# Fitting a minibinder to an Arthrobacter DUF1801 protein

A site built from strands and loops asks for several kinds of chemistry at once. On this DUF1801 domain-containing protein from Arthrobacter, aromatic rings lie among charged side chains and exposed backbone groups. A helical binder must cover the nonpolar surface while supplying partners for the polar groups it takes away from water.

Target sequence: MEPAEPSALTDYLASLNHPMRSSVQKLREAILSVDPRIRENVKWHSPNFFLRDDFATFNLNRPQAVQVVLHTGAKPKPEHREITVADPRKVLRWAGRNRGVITFPSRAAADAGLEDFTDVVRQWVSQLE

Starting binder, 63 residues: GLDVKKLSKEELDVMMELYLNGNPDKKILKKVIKKYGMSKKEIKKFMEENFDEAAERAEELEQ

Folding the sequences together gives this model.
């Protein structure tokens, strides 16, 4: 098996002292699986994902949870339509126009919710201009 | 109230790090708490409420 490409996020995760580090790695892999063009970096000491603009930023403030903020980036994009998500399990909590938060309060919840998370991210990414 | 557009890069970065990571540079955070009279909890709430504007300000400061 070929080793993963090194990145700033790879190094960050190797040294991350968070109880849900393994979940962060699984969620990272899920995001990257959605589109081969997705890139990753570290912003504000947190995992961050982008295409043209940032669209997913982790909140790791709480040691017993992982939150992922889905958004459309920093600058107003007049071409960005209102993002809509088919989310029957209600994994996404809307926090504003084109900004939503997914919260995993445990490793078990993150494992159980990984498929639904990936589906939400796929829908989100498909609506980014 | 506090205006995100007037924050320095150092101030903005430490406040966003506190919100998103919870483990910012403690020396810089102390300066921000003292300067603005805000607790850690108040800073986190402010950054959560102003996430989009803070991200926009951060990009302006990168240029």
């Amino acid at each position: 098996m070929e080793p993963a490409e090194p990145s700033a996020l790879t190094d960050y995760l190797a040294s991350l002292n968070h109880p849900m580090r393994s979940s962060v790695q699984k969620l990272r892999e899920a995001i990257l699986s959605v589109d081969p063009r997705i890139r990753e970096n570290v912003k504000w000491h947190s995992p961050n994902f982008f295409l043209r603009d940032d669209f997913a930023t982790f909140n790791l403030n709480r040691p017993q949870a992982v939150q992922v903020v889905l958004h459309t980036g920093a600058k107003p994009k007049p071409e960005h339509r209102e993002i809509t998500v088919a989310d029957p399990r209600k994994v996404l909590r809307w926090a504003g126009r084109n900004r939503g938060v997914i919260t995993f309060p445990s490793r078990a919840a993150a494992d159980a919710g990984l498929e639904d998370f990936t589906d939400v991210v796929r829908q989100w990414v498909s609506q980014l201009e | 109230g506090l205006d995100v557009k007037k924050l320095s890069k150092e101030e903005l970065d430490v406040m966003m790090e506190l919100y998103l990571n919870g483990n910012p540079d403690k020396k810089i955070l102390k300066k921000v708490i003292k300067k603005y009279g805000m607790s850690k909890k108040e800073i986190k709430k402010f950054m959560e409420e102003n996430f989009d504007e803070a991200a926009e300000r951060a990009e302006e400061l990168e240029q």

All structures and effects on binding here come from a structure prediction model, so they are plausible estimates rather than measurements.

At the start, the binder's first helix sets M16, E17 and L20 against target W44. The backbone of binder residues 18 to 20 forms hydrogen bonds with target S46, N59, L60 and N61. On the third helix, binder F51 rests on target V69, H71 and R99, and binder D52 forms a salt bridge with that arginine.

Each candidate carries binder mutations made on the reference, meaning the best design so far, and is compared with it. Mutations are carried forward only when a candidate becomes the new reference.

## L to Y at position 20, F to E at 51, A to L at 58

This candidate is a poorer predicted binder than the start. Binder Y20 keeps the backbone hydrogen bonds and reaches target T57 and F58, while binder L58 still meets target W44. Binder E51 pairs with target R99 but leaves V69 and H71. The salt bridge may not repay the lost aromatic packing.

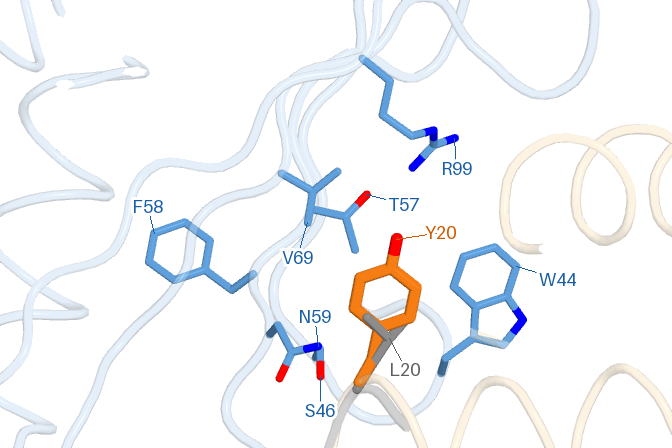
L to Y at position 20, with the old side chain gray, the new one orange and target residues, including W44, T57 and F58, blue. Only one of the repeated predictions is pictured each time, with dashes for its possible hydrogen bonds; the discussion ignores those that don't recur across predictions.

## E to Q at position 17, L to I at 20, N to D at 23

These mutations are expected to reduce affinity. Binder Q17 keeps the glutamate's contacts, and the backbone of loop residue D23 bonds to target H45. Binder I20, branched closer to its backbone than leucine, trades target N59 for T57 and loses the hydrogen bond to S46. Target W44 also loses binder D13 and A58, suggesting a looser fit.

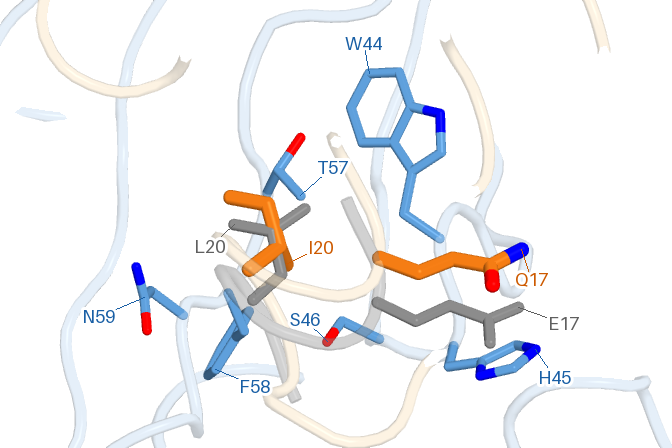
L to I at position 20 and E to Q at 17, beside target W44, H45 and T57.

## E to Q at position 17, L to I at 20, E to K at 56

The combination is expected to hurt. It alters side chains lying against target W44 and reverses a charge beside target A74. The model cannot place this binder reliably, so its new contacts are unknown.

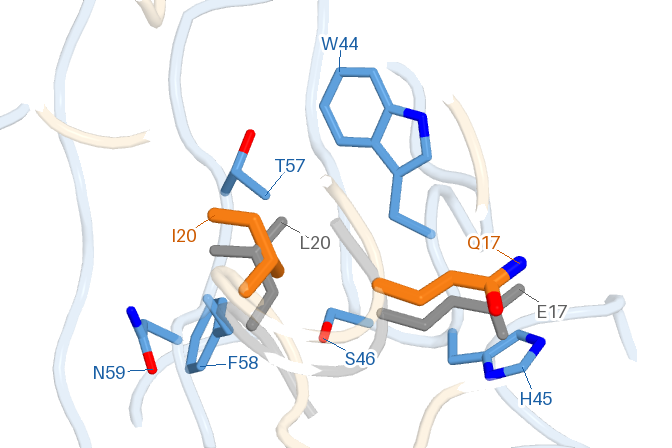
L to I at position 20 and E to Q at 17, near target W44, S46 and N59.

## D to H at position 13, E to K at 17

A much weaker binder is expected. In the reference, binder D13 accepts a hydrogen bond from target W44, and binder E17 lies along target W44 and H45. Losing that acceptor or adding positive charge could be costly, but no dependable arrangement emerges to show which.

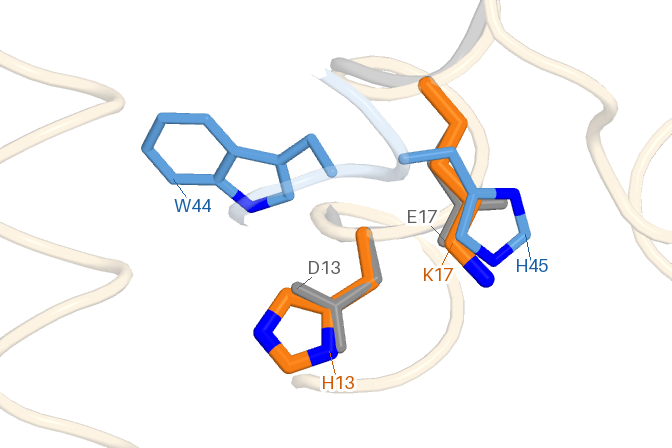
E to K at position 17 and D to H at 13, overlaid on the reference pose by target W44 and H45.

## L to E at position 18, G to L at 22

This pair is expected to reduce affinity sharply, and its docking is uncertain. Binder L18 meets target N61 through its backbone, while binder G22 only grazes it. Glycine allows turns that leucine resists, so the loop following the first helix may be strained.

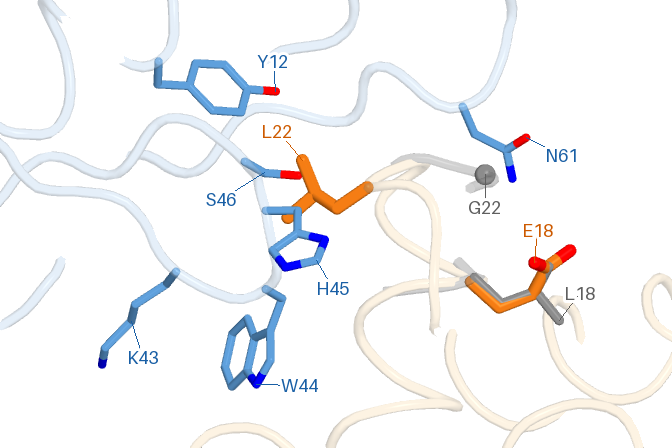
G to L at position 22 and L to E at 18, overlaid on the reference pose near target H45 and N61.

## M to Y at position 16, L to I at 20, E to D at 59

The result is a far poorer predicted binder, with no settled placement. Binder M16 and L20 both cover target W44 in the reference, and a rigid ring beside a differently branched chain may fit it badly. The effect of shortening the acid near target D54 cannot be separated out.

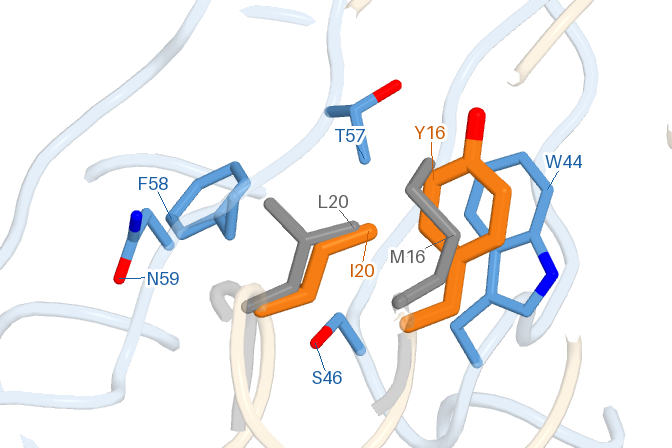
L to I at position 20 and M to Y at 16, overlaid on the reference pose by target W44 and N59.

## M to F at position 16, N to Q at 21, Q to D at 63

Predicted affinity falls. Binder F16 still meets target W44, and position 63 has no steady partner. The longer amide of binder Q21 touches target H45 but loses asparagine's hydrogen bonds to target Y12 and the H45 backbone, suggesting that reach matters here. The bond from binder L18 to target N61 also disappears.

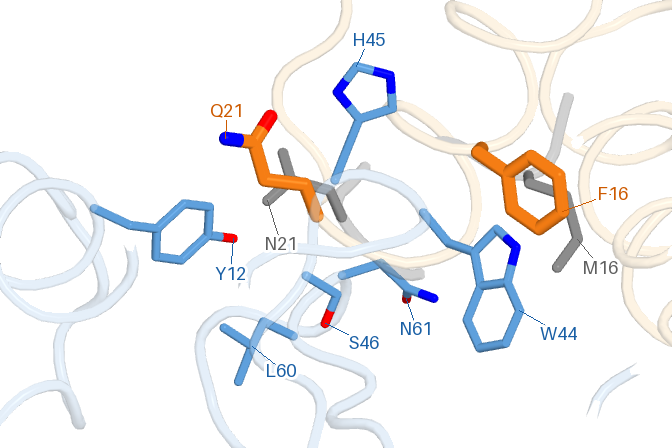
N to Q at position 21 and M to F at 16, with target Y12, W44 and H45.

## E to S at position 17, E to D at 59

These mutations are expected to enhance affinity greatly, and the candidate replaces the start as the reference. The small binder S17 leaves target W44 but stays against H45. Binder D59 withdraws from target A74 yet remains near target D54, so the like charges are still neighbors.

The gains appear elsewhere on the third helix: binder F51 reaches target W44, binder D52 meets target K75, and binder E53 forms a salt bridge with that lysine. Meanwhile, target W44 loses binder D13 and A58, and target N59 loses its bond to binder Y19. Shorter side chains may let the helices settle more favorably, though neither mutation can be credited alone.

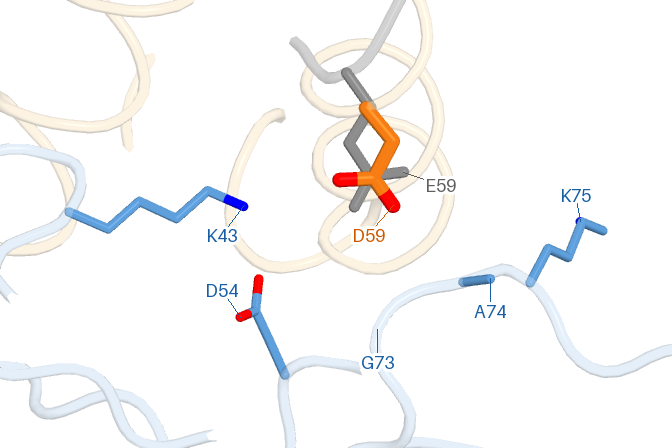
E to D at position 59, near target D54, A74 and K75.

## D to K at position 52, A to L at 54

Against the new reference, this candidate is expected to be a much weaker binder. Binder D52 lies along target A74, K75 and P76 and pairs with R99, whereas binder A54 only brushes target W44. Lysine would plausibly be repelled by those basic neighbors, although the new geometry is unresolved.

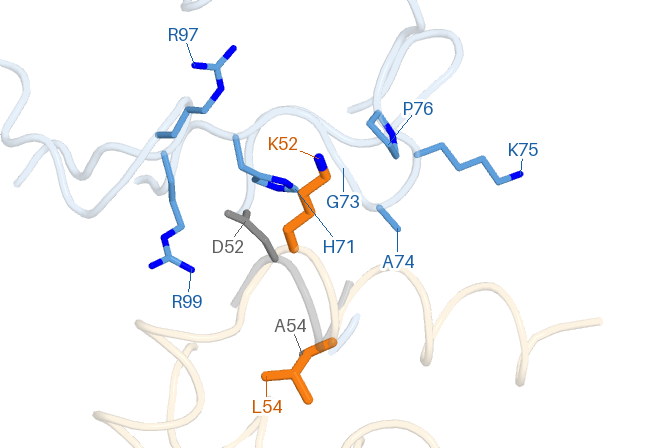
D to K at position 52 and A to L at 54, with target K75, R97 and R99.

## G to T at position 22, D to H at 52, E to V at 56

Together these are expected to hurt badly, and no trustworthy pose results. Mostly neutral histidine is a doubtful substitute for the acid facing target R99. Valine's side chain cannot reproduce the hydrogen bond from binder E56 to the target K75 backbone, and threonine may restrict the binder's loop.

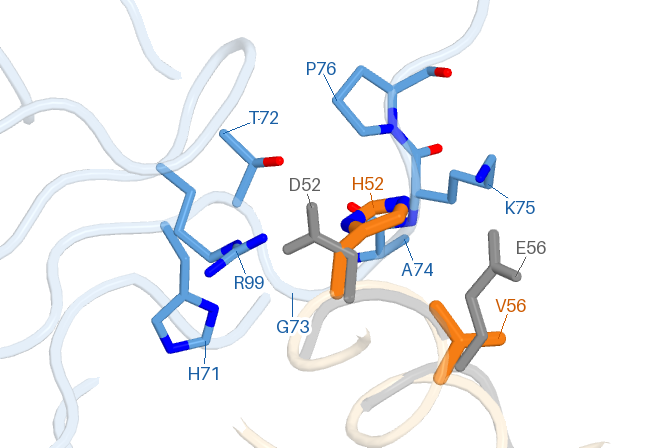
D to H at position 52 and E to V at 56, overlaid on the reference pose by target K75 and R99.

## V to T at position 14, N to K at 23, A to V at 55

This candidate is a better predicted binder and becomes the reference, retaining S17 and D59. Where binder A55 met only target G73, valine also reaches W44 and H71. Binder position 14 still lacks a steady partner, and position 23 still skims target H45.

Binder D59 gains a salt bridge to target K43, and the binder Y19 backbone regains target N59. Packing is lost between binder S17 and target H45, and between binder F51 and target W44. Valine's methyl groups may fill a gap between the target's rings, but that mutation is not tested alone.

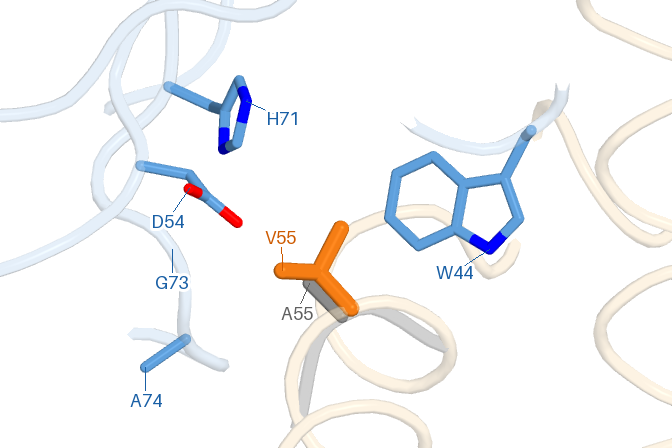
A to V at position 55, among target W44, H71 and G73.

## D to M at position 52, V to W at 55, E to Q at 56

A large loss of affinity is expected. Methionine cannot form the salt bridge to target R99, and tryptophan may overfill valine's place by target W44 and H71. Binder E56 makes only glancing contact in this reference. Without a reliable complex, these explanations remain tentative.

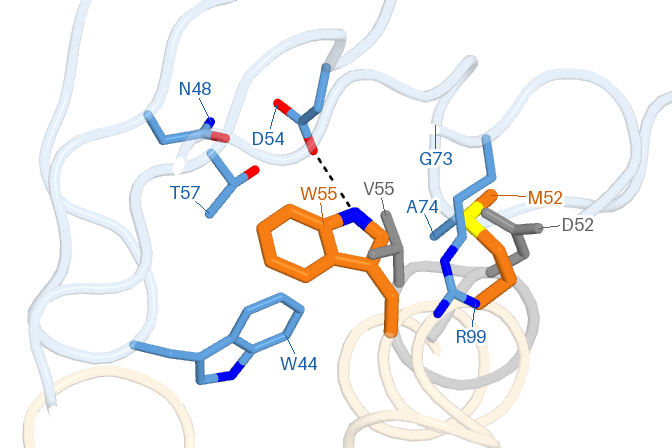
V to W at position 55 and D to M at 52, beside target W44, G73 and R99.

## N to W at position 21, K to R at 44, F to Y at 51

This set yields a far poorer predicted binder whose placement is unclear. Tryptophan removes the amide bonded to the target H45 backbone, while tyrosine brings a hydroxyl toward target T57 and V69, where it may lack room or a partner. Binder K44 has little contact to lose.

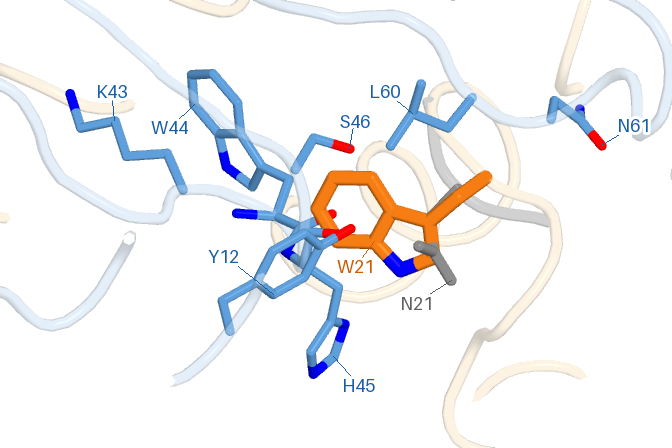
N to W at position 21, overlaid on the reference pose near target Y12 and H45.

## Y to F at position 19, E to D at 48

These mutations are expected to hurt considerably. Binder F19 keeps the backbone bonds to target N59 and N61. Binder D48 keeps its backbone bond to target R99 and adds a salt bridge, and binder N21 gains a bond to target Y12. The contacts do not explain the decline.

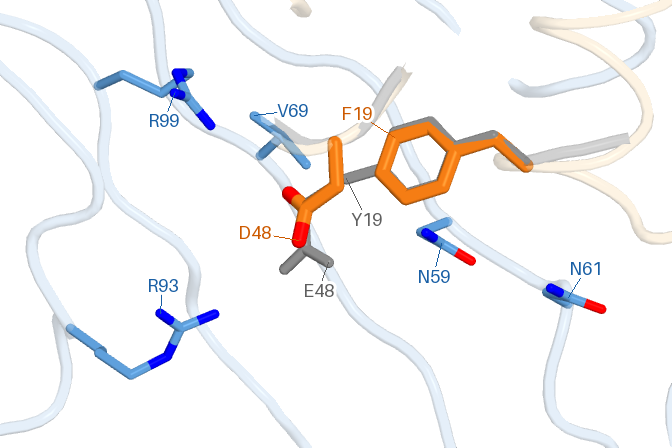
Y to F at position 19 and E to D at 48, with target N59, N61 and R99.

## L to F at position 20, K to R at 44, D to E at 52

Modelled affinity drops steeply. Binder F20 keeps leucine's contacts and adds target T57, while binder R44 stays peripheral. Binder E52 still pairs with target R99 but leaves the A74 to P76 loop. Binder E53 loses its salt bridge to target K75, and binder V55 shifts from target H71 to A74. Conserving charge may not be enough to hold this loop.

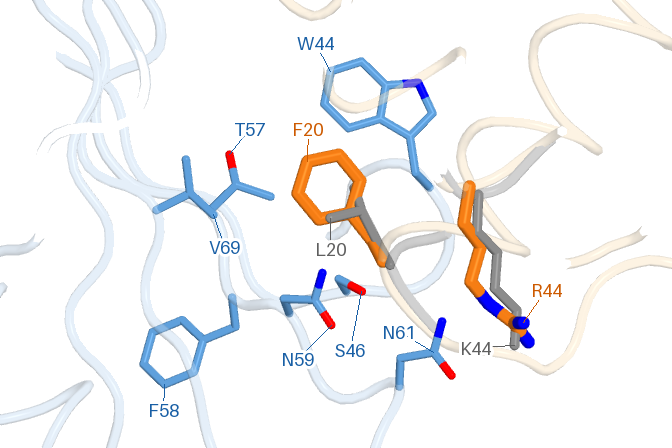
L to F at position 20 and K to R at 44, near target W44, T57 and N61.

## D to I at position 13, F to V at 51

The candidate is expected to bind much more weakly, and its orientation is undetermined. Binder D13 is marginal in the reference, but F51 spans target T57, V69, H71 and R99. Valine is probably too small to cover that surface.

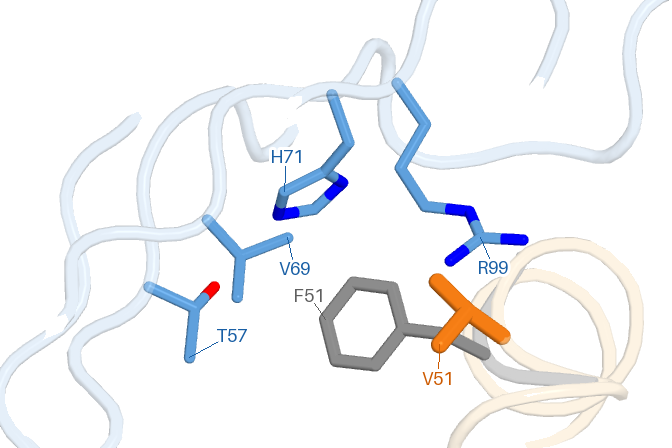
F to V at position 51, overlaid on the reference pose against target T57, V69, H71 and R99.

## M to Y at position 16, D to I at 52, E to Y at 53

These changes are expected to reduce affinity greatly. They remove the acids paired with target R99 and K75 and add bulk beside target W44. Lost charge pairing is a reasonable explanation, though the model offers no firm structure.

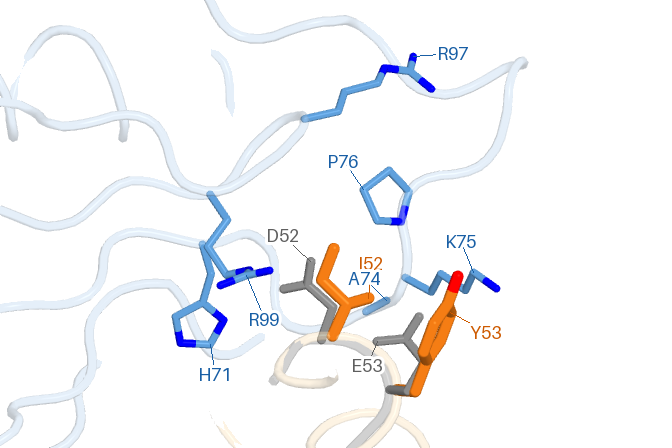
D to I at position 52 and E to Y at 53, overlaid on the reference pose by target K75 and R99.

## L to T at position 20, D to F at 52, E to N at 56

This is a much poorer predicted binder, and it docks differently. Binder F52 spreads over target W44, T57, V69 and H71, and binder N56 bonds to target R93. These additions apparently cannot offset the lost salt bridge at binder position 52 and the lost backbone bonds at position 20.

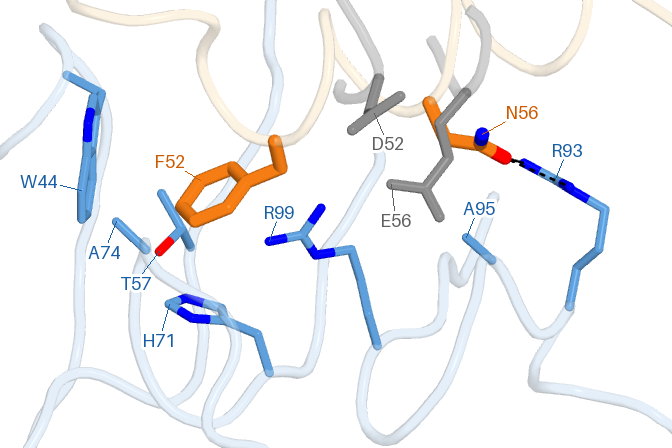
D to F at position 52 and E to N at 56, with the old binder overlaid on the new pose near target W44, H71 and R93.

## L to Q at position 20, F to W at 51, E to R at 56

Far weaker binding is predicted, in a shifted pose. Binder Q20 bonds to target S46 and L60 through its side chain, replacing the backbone pairing. Binder W51 leaves phenylalanine's patch and scarcely reaches target W44, while binder R56 rests on target A74 and P76. The new contacts seem poor compensation for those displaced.

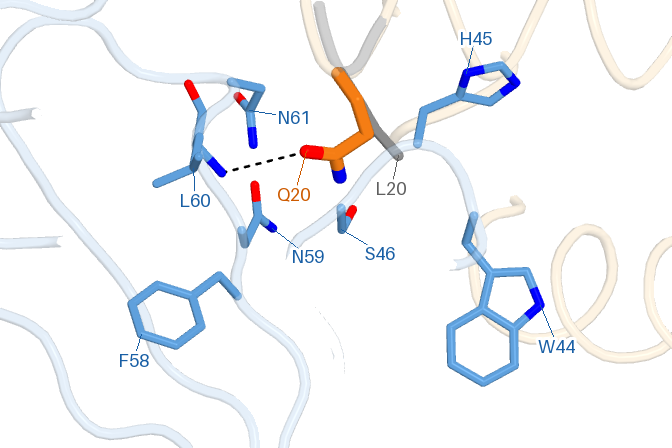
L to Q at position 20, with the old binder overlaid on the new pose by target H45, S46 and L60.

## The resulting design

The best design combines E to S at position 17 and E to D at 59 with V to T at 14, N to K at 23 and A to V at 55. It is expected to be a much stronger binder than the start, and its interface is modelled with confidence.

Final sequence: GLDVKKLSKEELDTMMSLYLNGKPDKKILKKVIKKYGMSKKEIKKFMEENFDEAVERADELEQ

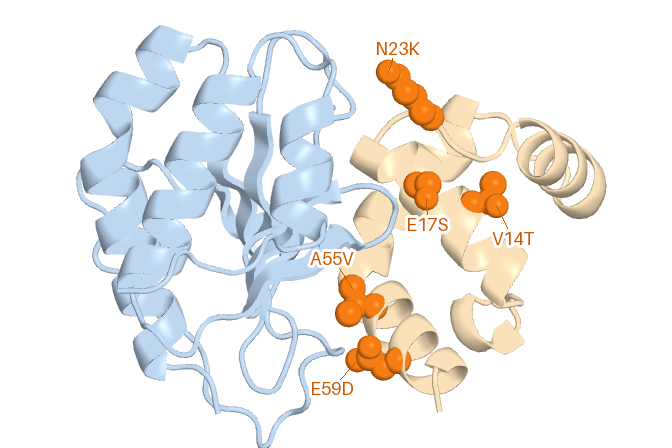
The final complex, with the target pale blue, the binder pale orange and side chains that differ from the start as orange spheres.

## What the predictions favor

Every candidate carries several mutations, so preferences at single positions are inferences.

On the binder's first helix, the predictions favor nonaromatic, hydrophobic M16 and L20 against target W44, with the backbone of binder residues 18 to 20 bonded to target S46 and N59 to N61. Short polar side chains, binder S17 and N21, suit target H45.

On the third helix, they favor phenylalanine at 51 over target V69 and H71, and compact valine at 55 beside target W44. Binder acids D52, E53 and D59 complement target R99, K75 and K43, respectively.

The predictions argue against aromatic rings at binder position 16, larger residues at 21 or 22, and tryptophan at 55. Above all, they favor keeping binder L20, F51 and D52: every candidate that replaces one of them fares worse, even with a close chemical relative.